# A Nanobody Against an Arginine-Bearing Loop of a Monooxygenase

An arginine in a surface loop, followed by a valine and a proline, marked this site on a monooxygenase from Alphaproteobacteria. A helix and neighbouring loops, carrying both acidic and basic side chains, completed the surface. Structures and outcomes alike were computed rather than measured, with the effect of each mutation judged from the predicted interface.

Target sequence: MCHARCSRRCRAGEGEPTMSQTVVTVTYRLRVPVEAFRARARAVAERIAETPGLAWKIWGLEPETGEGTSLYLFRDAGSAAAFASGPVLAALRDGPAERVEIRLAPVEAGLSAVTRAASALA

Starting nanobody: QVQLVESGGGLVQAGGSLRLSCAASGFTFSISSMAWFRRAPGKEREFVAAILWSSLDAFYTDSVKGRFTISRDHAKNTVSLQMNSLRPEDTAVYYCATRIRGEPHRYWGQGTRVTVSA

Here is the predicted structure of the unmutated complex.
């Protein structure tokens, strides 16, 4: 039911967007030694932890090559999209990393549950 | 291909200062960062400082913060490490290293020896 809007915009079946959880994968290669990146990583992680809609992040980082793979779970696609285009990833691309690639996909919850990820998605 | 040559090492008393330089030659347009590492006798190489080539943003290991300053010479493909308030534990061979855009492996210089006497 539409509220605060005038009469013509209340439409059955057009409520809130479907709130599917969304995976964001970010891959990159560091321009600096991994150790240099780690010197600032805690502050970045604390900032990321405050991201709206973020459930969690897993950091993957190969120390020999500096290649990183990060996996994020967002509670909804809108929050994932806002983060993907937001200042954290822009700062990564403009600073210590190159070849930053960002991919988003809706969670396949049923399949994920079969592989014991139901609690990670809760 | 990039070649790196360190200079400026030597013997110095504790509390003193040294300035190391690393000159890059060859295909330098692809340099994305420069870094200093050090290896003390009998120990593994450890990170000291790094600088992003374009932005000049600098990174330091905790034990050297406030004492060491990495900088890029704007007129040359040279990076310097100003080392102040030197301590005996800073004794090491110091190596310059660089990363090239699009390449995962690091290039290394031959090193310059720094000895800090008590």
């Amino acid at each position: 039911m539409c509220h605060a809007r005038c009469s013509r915009r209340c439409r059955a079946g057009e409520g809130e967007p479907t709130m599917s959880q969304t995976v964001v994968t970010v891959t990159y290669r560091l321009r600096v030694p991994v150790e240099a990146f780690r010197a600032r990583a805690r502050a970045v992680a604390e900032r990321i932890a405050e991201t709206p809609g973020l459930a969690w992040k897993i950091w993957g980082l190969e120390p020999e090559t500096g290649e990183g793979t990060s996996l994020y779970l967002f509670r909804d696609a809108g929050s994932a999209a806002a983060f993907a285009s937001g200042p954290v990833l822009a700062a990564l691309r403009d600073g210590p990393a190159e070849r930053v690639e960002i991919r988003l996909a809706p969670v396949e919850a049923g399949l994920s549950a079969v592989t014991r990820a139901a609690s990670a998605l809760a | 291909q990039v070649q790196l040559v360190e200079s400026g090492g030597g013997l110095v008393q504790a509390g003193g200062s040294l300035r190391l330089s690393c000159a890059a030659s060859g295909f330098t347009f692809s340099i994305s960062s420069m870094a200093w590492f050090r290896r003390a006798p009998g120990k593994e190489r450890e990170f000291v400082a790094a600088i992003l080539w374009s932005s000049l943003d600098a990174f330091y290991t905790d034990s050297v913060k406030g004492r060491f300053t990495i900088s890029r010479d704007h007129a040359k493909n040279t990076v310097s490490l100003q080392m102040n308030s030197l301590r005996p534990e800073d004794t090491a061979v110091y190596y310059c290293a660089t990363r090239i855009r699009g390449e995962p492996h690091r290039y290394w210089g031959q090193g310059t020896r720094v000895t800090v006497s008590a």

Residues were numbered sequentially along each chain, without an antibody scheme. In the starting complex, the nanobody's S33 hydrogen-bonded to the backbone of that arginine, R31, and all three CDRs touched the target's R31–P33 stretch. Framework residues F37 and F47, with D57 and F59 of CDR2, met the target's helix. Each round was compared with the baseline, the best design up to that point.

## Round 1: S32R

S32R was predicted to bind worse. The CDR1 serine had rested against the target's R31, whereas the variant could not be placed reliably. Repulsion between neighbouring arginines was a plausible cause.

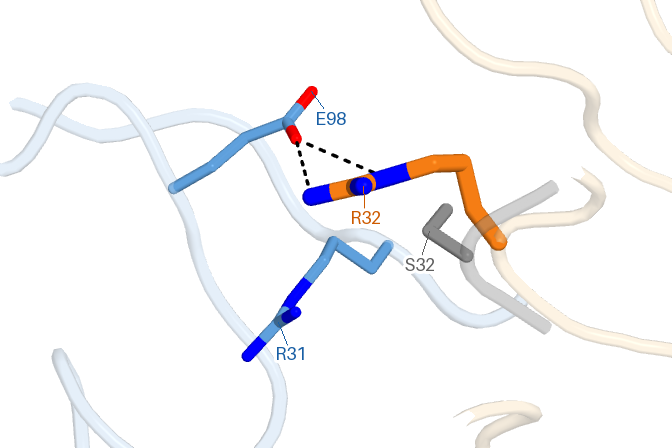
S32R near target residues R31 and E98, with the old side chain in gray, the new one in orange and the target's residues in blue. Here and below, any dashes link polar atoms that lie close in one sampled model; a bond that most other predictions lack is treated as absent in the text.

## Round 2: R99K

R99K gave a far better predicted binder and became the baseline. In CDR3, the arginine had touched the target's R31 and V32 and hydrogen-bonded to the backbone of T65. Lysine kept these interactions and also reached the target's P33. Its slimmer tip may have fitted the loop better than a broad guanidinium group while retaining the charge.

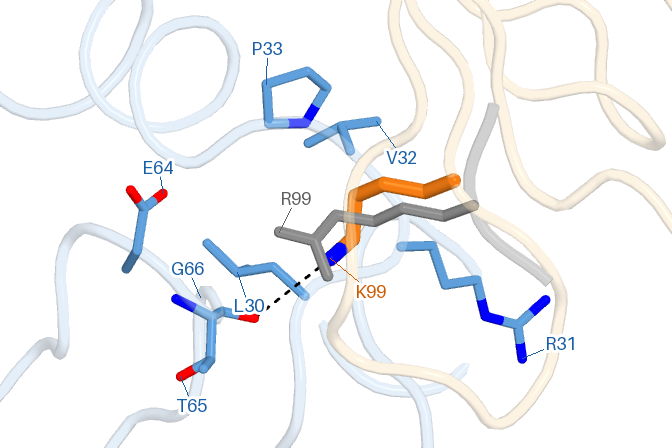
R99K beside target residues L30–P33 and E64–G66.

## Round 3: S32T

The calculation disfavored S32T. Threonine lay against the target's R31, as serine had, and added a hydrogen bond to its backbone. However, the nanobody's G102 lost its backbone hydrogen bond to the target's R29, so the local gain may have come at a greater cost in CDR3.

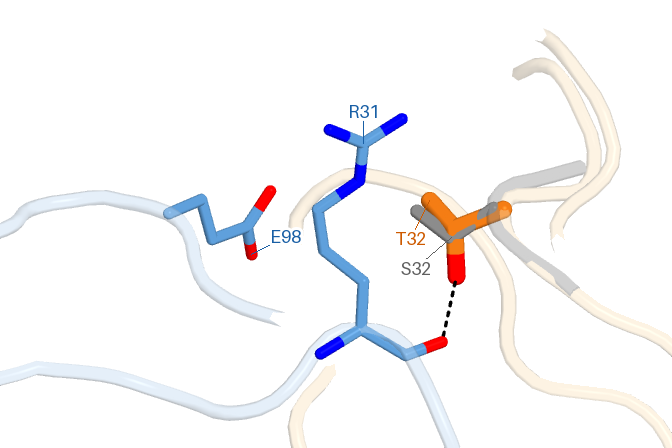
S32T with target residues R31 and E98.

## Round 4: A50V

A50V was expected to be a much weaker binder. This CDR2 alanine had only grazed the target's P33 and A36, and with valine no dependable complex emerged. Light contact apparently did not mean there was room for a branched side chain.

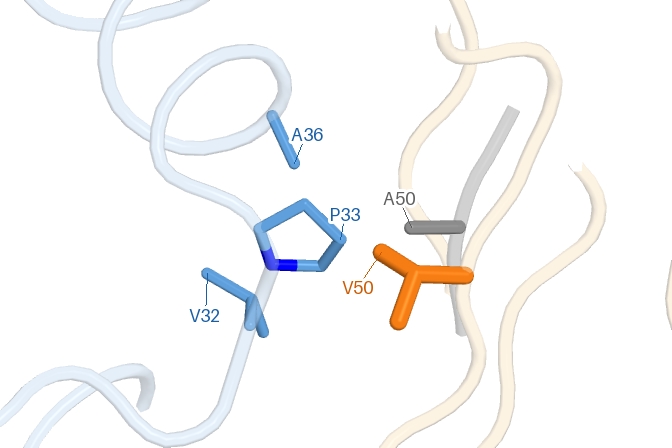
A50V near target residues V32, P33 and A36.

## Round 5: A50R

A50R was strongly disfavored by the calculation. Alanine's marginal contact with the target's P33 and A36 gave way to an uncertain binding geometry. Valine and arginine differ sharply in chemistry, which suggested added bulk as their shared problem.

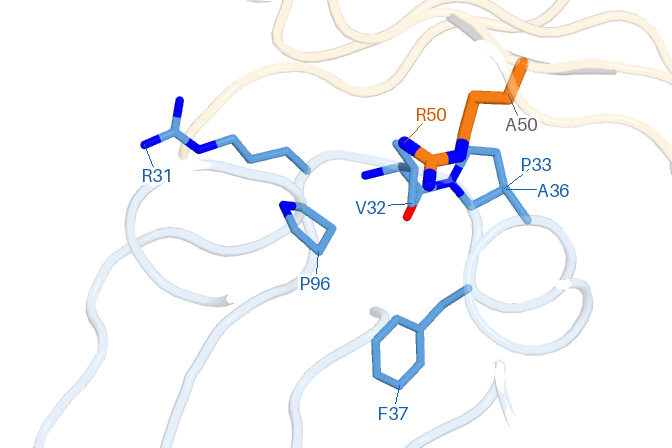
A50R laid onto the earlier design's pose, among target residues including P33, A36 and P96.

## Round 6: P104L

With P104L, the nanobody was predicted to bind far worse. Leucine preserved the CDR3 proline's contacts with the target's R29 and T65 and extended to E67, but the nanobody's K99 lost its hydrogen bond to the T65 backbone. The larger residue may have shifted CDR3.

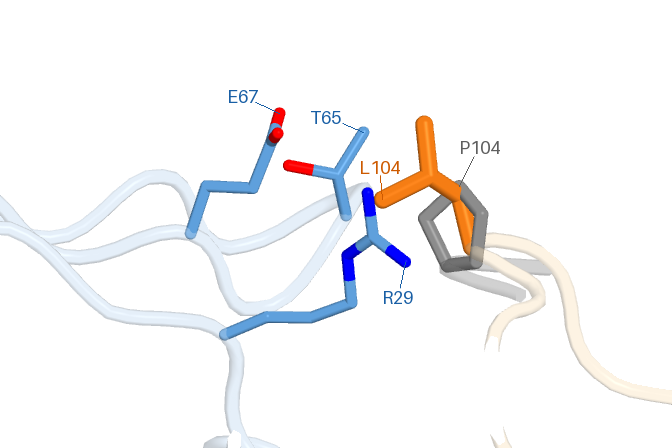
P104L beside target residues R29, T65 and E67.

## Round 7: A35M and G102N

Together, A35M and G102N made a much poorer predicted binder. A35 in CDR1 had sat against the target's P33, while the backbone of G102 in CDR3 had hydrogen-bonded to the target's R29 and E98. The variant had no well-defined placement. Methionine could have crowded the proline, or asparagine could have restricted a turn that suited glycine, but their effects were not separated.

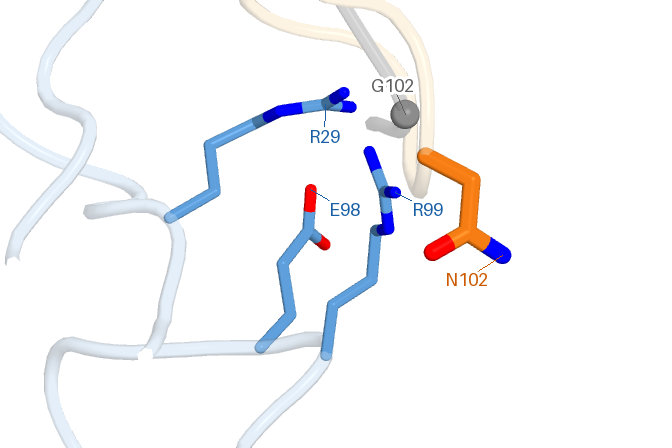
G102N near the target's R29, E98 and R99.

## Round 8: S33K

S33K was predicted to bind much worse. The CDR1 serine had hydrogen-bonded to the target's R31 backbone and touched V32, and its replacement left no trustworthy pose. A long, charged lysine probably could not fit where a small hydroxyl approached the main chain.

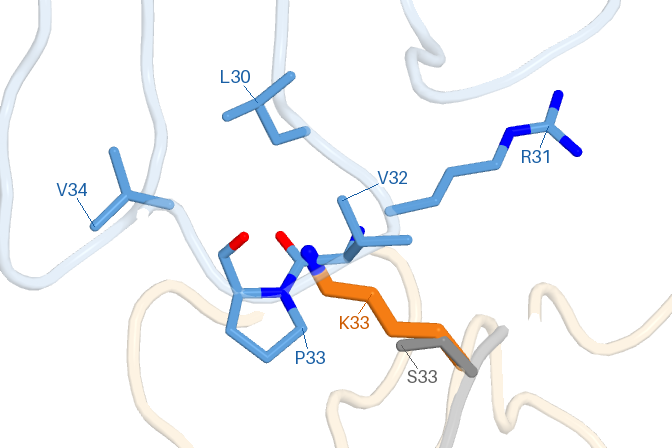
S33K laid onto the earlier design's pose, beside target residues L30–V34.

## Round 9: D57Q

A weaker binder was expected from D57Q. The CDR2 aspartate had formed a salt bridge with the target's R40, whereas neutral glutamine merely lay against it. The nanobody's K99 also lost its hydrogen bond to the target's T65 backbone. Loss of the charge pair was the simplest explanation, though perhaps not the whole one.

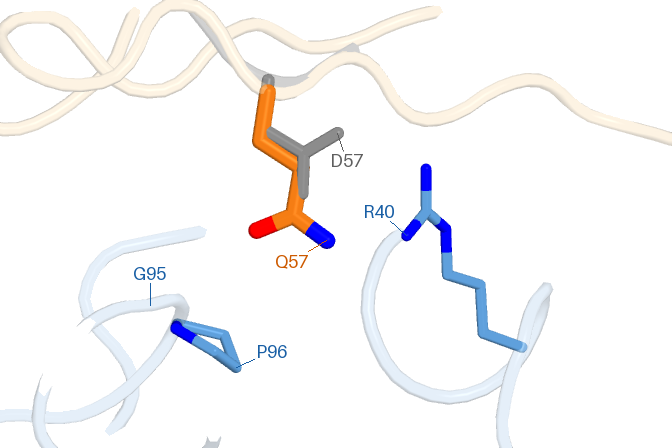
D57Q with target residues R40, G95 and P96.

## Round 10: S32G and F59L

The calculation heavily disfavored the pairing of S32G and F59L. S32 had touched the target's R31, and the ring of F59 had spanned the target's V32, A36 and R40. The variant's contacts could not be assigned with confidence. Either reduced nonpolar coverage or a more flexible CDR1 could have been responsible.

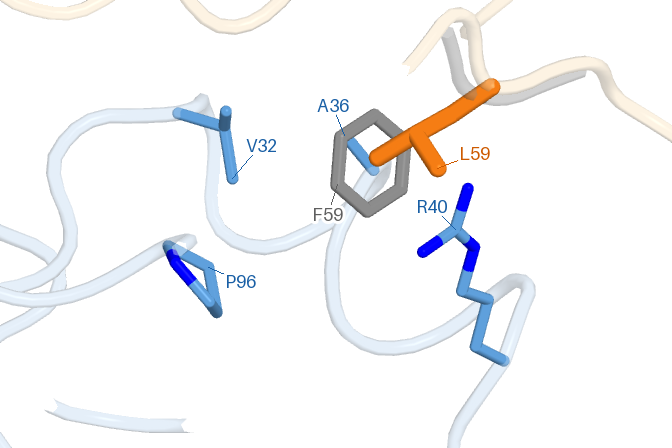
F59L laid onto the earlier design's pose, near target residues V32, A36, R40 and P96.

## Round 11: P104Q

P104Q produced a far poorer predicted binder. Glutamine retained proline's contacts with the target's R29 and T65 and hydrogen-bonded to E67, while the nanobody's K99 lost touch with the target's P33. As with leucine, a longer side chain seemed to disturb the seating of CDR3.

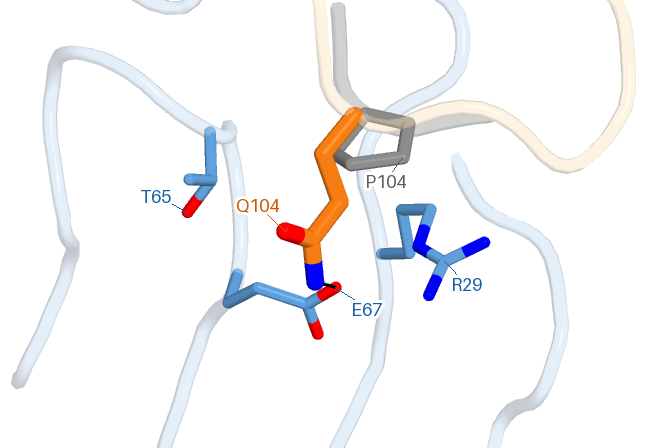
P104Q beside target residues R29, T65 and E67.

## Round 12: P104K

P104K was expected to bind far more weakly. Lysine still touched the target's R29 and T65 and gained a salt bridge with E67, but brought its positive charge close to R29. The nanobody's K99 also stopped contacting the target's V32 and P33. Repulsion may have contributed, although the results with uncharged leucine and glutamine pointed more toward size.

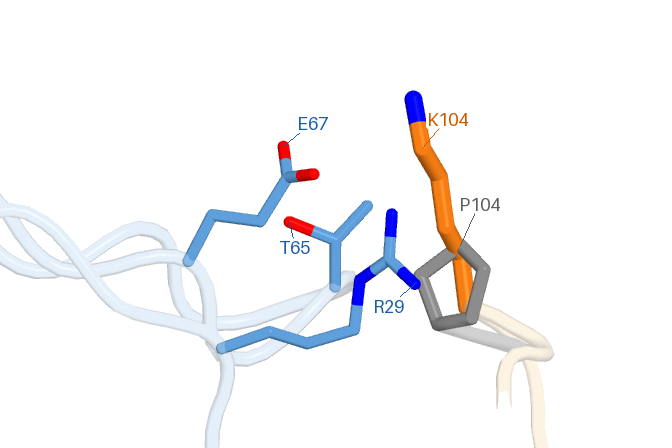
P104K among target residues R29, T65 and E67.

## Round 13: L56G

L56G was predicted to bind better and joined R99K in the baseline. Neither leucine nor glycine made persistent contact with the target, so the contacts did not explain the gain. Glycine might have eased the CDR2 backbone next to D57.

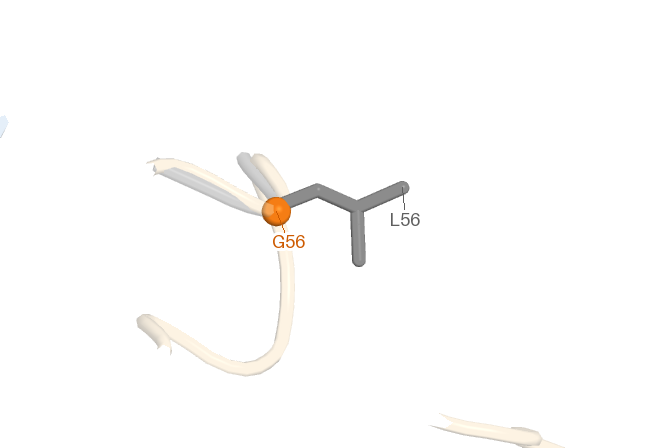
L56G, with no target residue close enough to be drawn.

## Round 14: S33V

S33V made a much poorer predicted binder, with no reliable position on the target. Valine lacked the hydroxyl with which serine could bond to the target's R31 backbone, and it added bulk where serine had met the target's V32. Either difference could have mattered.

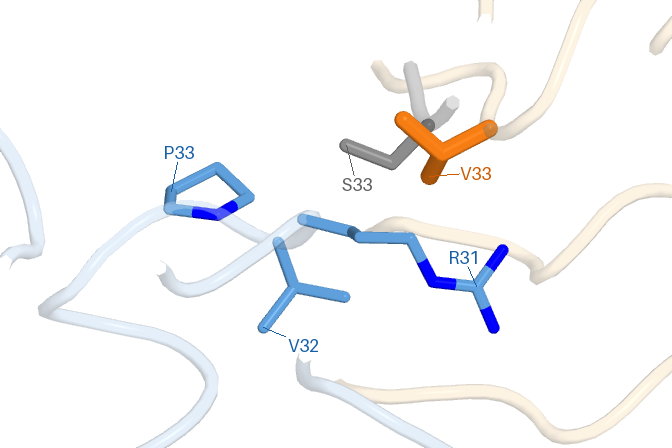
S33V near target residues R31, V32 and P33.

## Round 15: S33M and R101L

S33M combined with R101L was predicted to bind far worse, and the arrangement of the complex was uncertain. S33 had held the target's R31 backbone, whereas R101 in CDR3 had only brushed the target's E98. Earlier results at position 33 made methionine the likelier cause, but R101L was never tested alone.

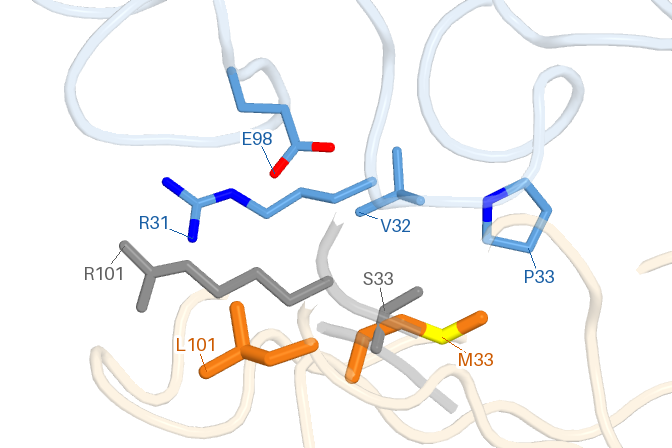
S33M and R101L with target residues R31–P33 and E98.

## Round 16: S32L and R106L

The calculation favored S32L with R106L, and both entered the baseline. L32 lay against the target's R31, as serine had. In CDR3, L106 kept arginine's contact with the target's P33 but gave up its salt bridge with E35.

Elsewhere in the nanobody, K99 exchanged contact with the target's P33 for L30, R101 gained a salt bridge with the target's E98, and G102 lost its backbone hydrogen bond to the target's R29. Nonpolar packing or a resettled CDR3 may have helped, but neither mutation could be credited individually.

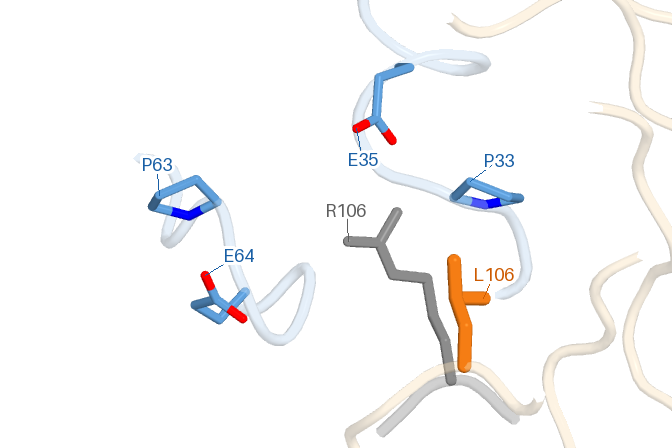
R106L beside target residues P33, E35, P63 and E64.

## Round 17: S54R and P104S

S54R with P104S left predicted binding essentially unchanged, and the baseline was retained. Position 54 in CDR2 made no lasting target contact as either residue, and S104 touched the target's T65 as proline had. A small residue at 104 therefore seemed tolerable, although the two mutations could have offset each other.

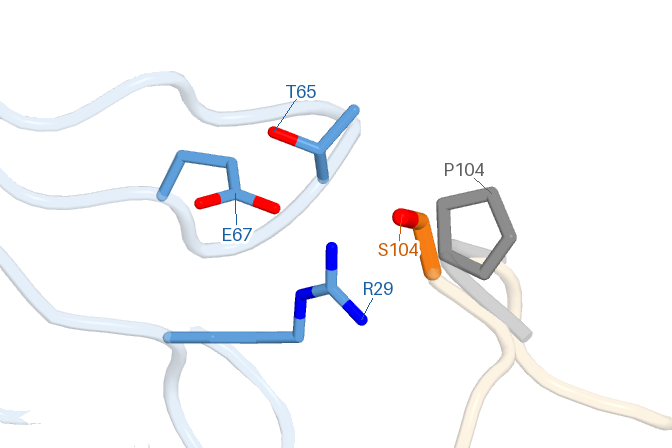
P104S near target residues R29, T65 and E67.

## The resulting design: S32L, L56G, R99K and R106L

The best design of the series carried these four mutations. It was predicted to bind far better than the starting nanobody, and its interface was modelled with confidence.

Final nanobody: QVQLVESGGGLVQAGGSLRLSCAASGFTFSILSMAWFRRAPGKEREFVAAILWSSGDAFYTDSVKGRFTISRDHAKNTVSLQMNSLRPEDTAVYYCATKIRGEPHLYWGQGTRVTVSA

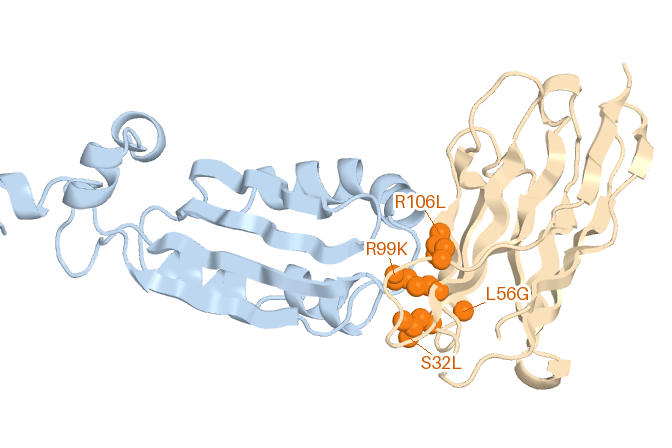
The whole final complex, with the target in pale blue, the nanobody in pale orange and the side chains that differ from the start as orange spheres.

## What the target asked of a binder

The predictions favored a close fit around the target's R31–P33 loop. On the nanobody, this meant serine at 33 to bond to the backbone, alanine at 50, and lysine rather than arginine at 99. Nonpolar A35, F37, F47, L52 and F59 covered the loop and adjoining helix, though none was varied alone, and an acidic residue at 57 suited the target's R40. Glycine was favored at 56, as were leucines at 32 and 106 when introduced together.

The predictions disfavored larger residues at nanobody positions 33 and 50, arginine or threonine at 32, and neutral glutamine at 57. At 104 they favored a compact residue, proline or possibly serine, over longer side chains that reached the target's E67. An added hydrogen bond or salt bridge was no assurance of better predicted binding, and had to be weighed against what shifted elsewhere in CDR3.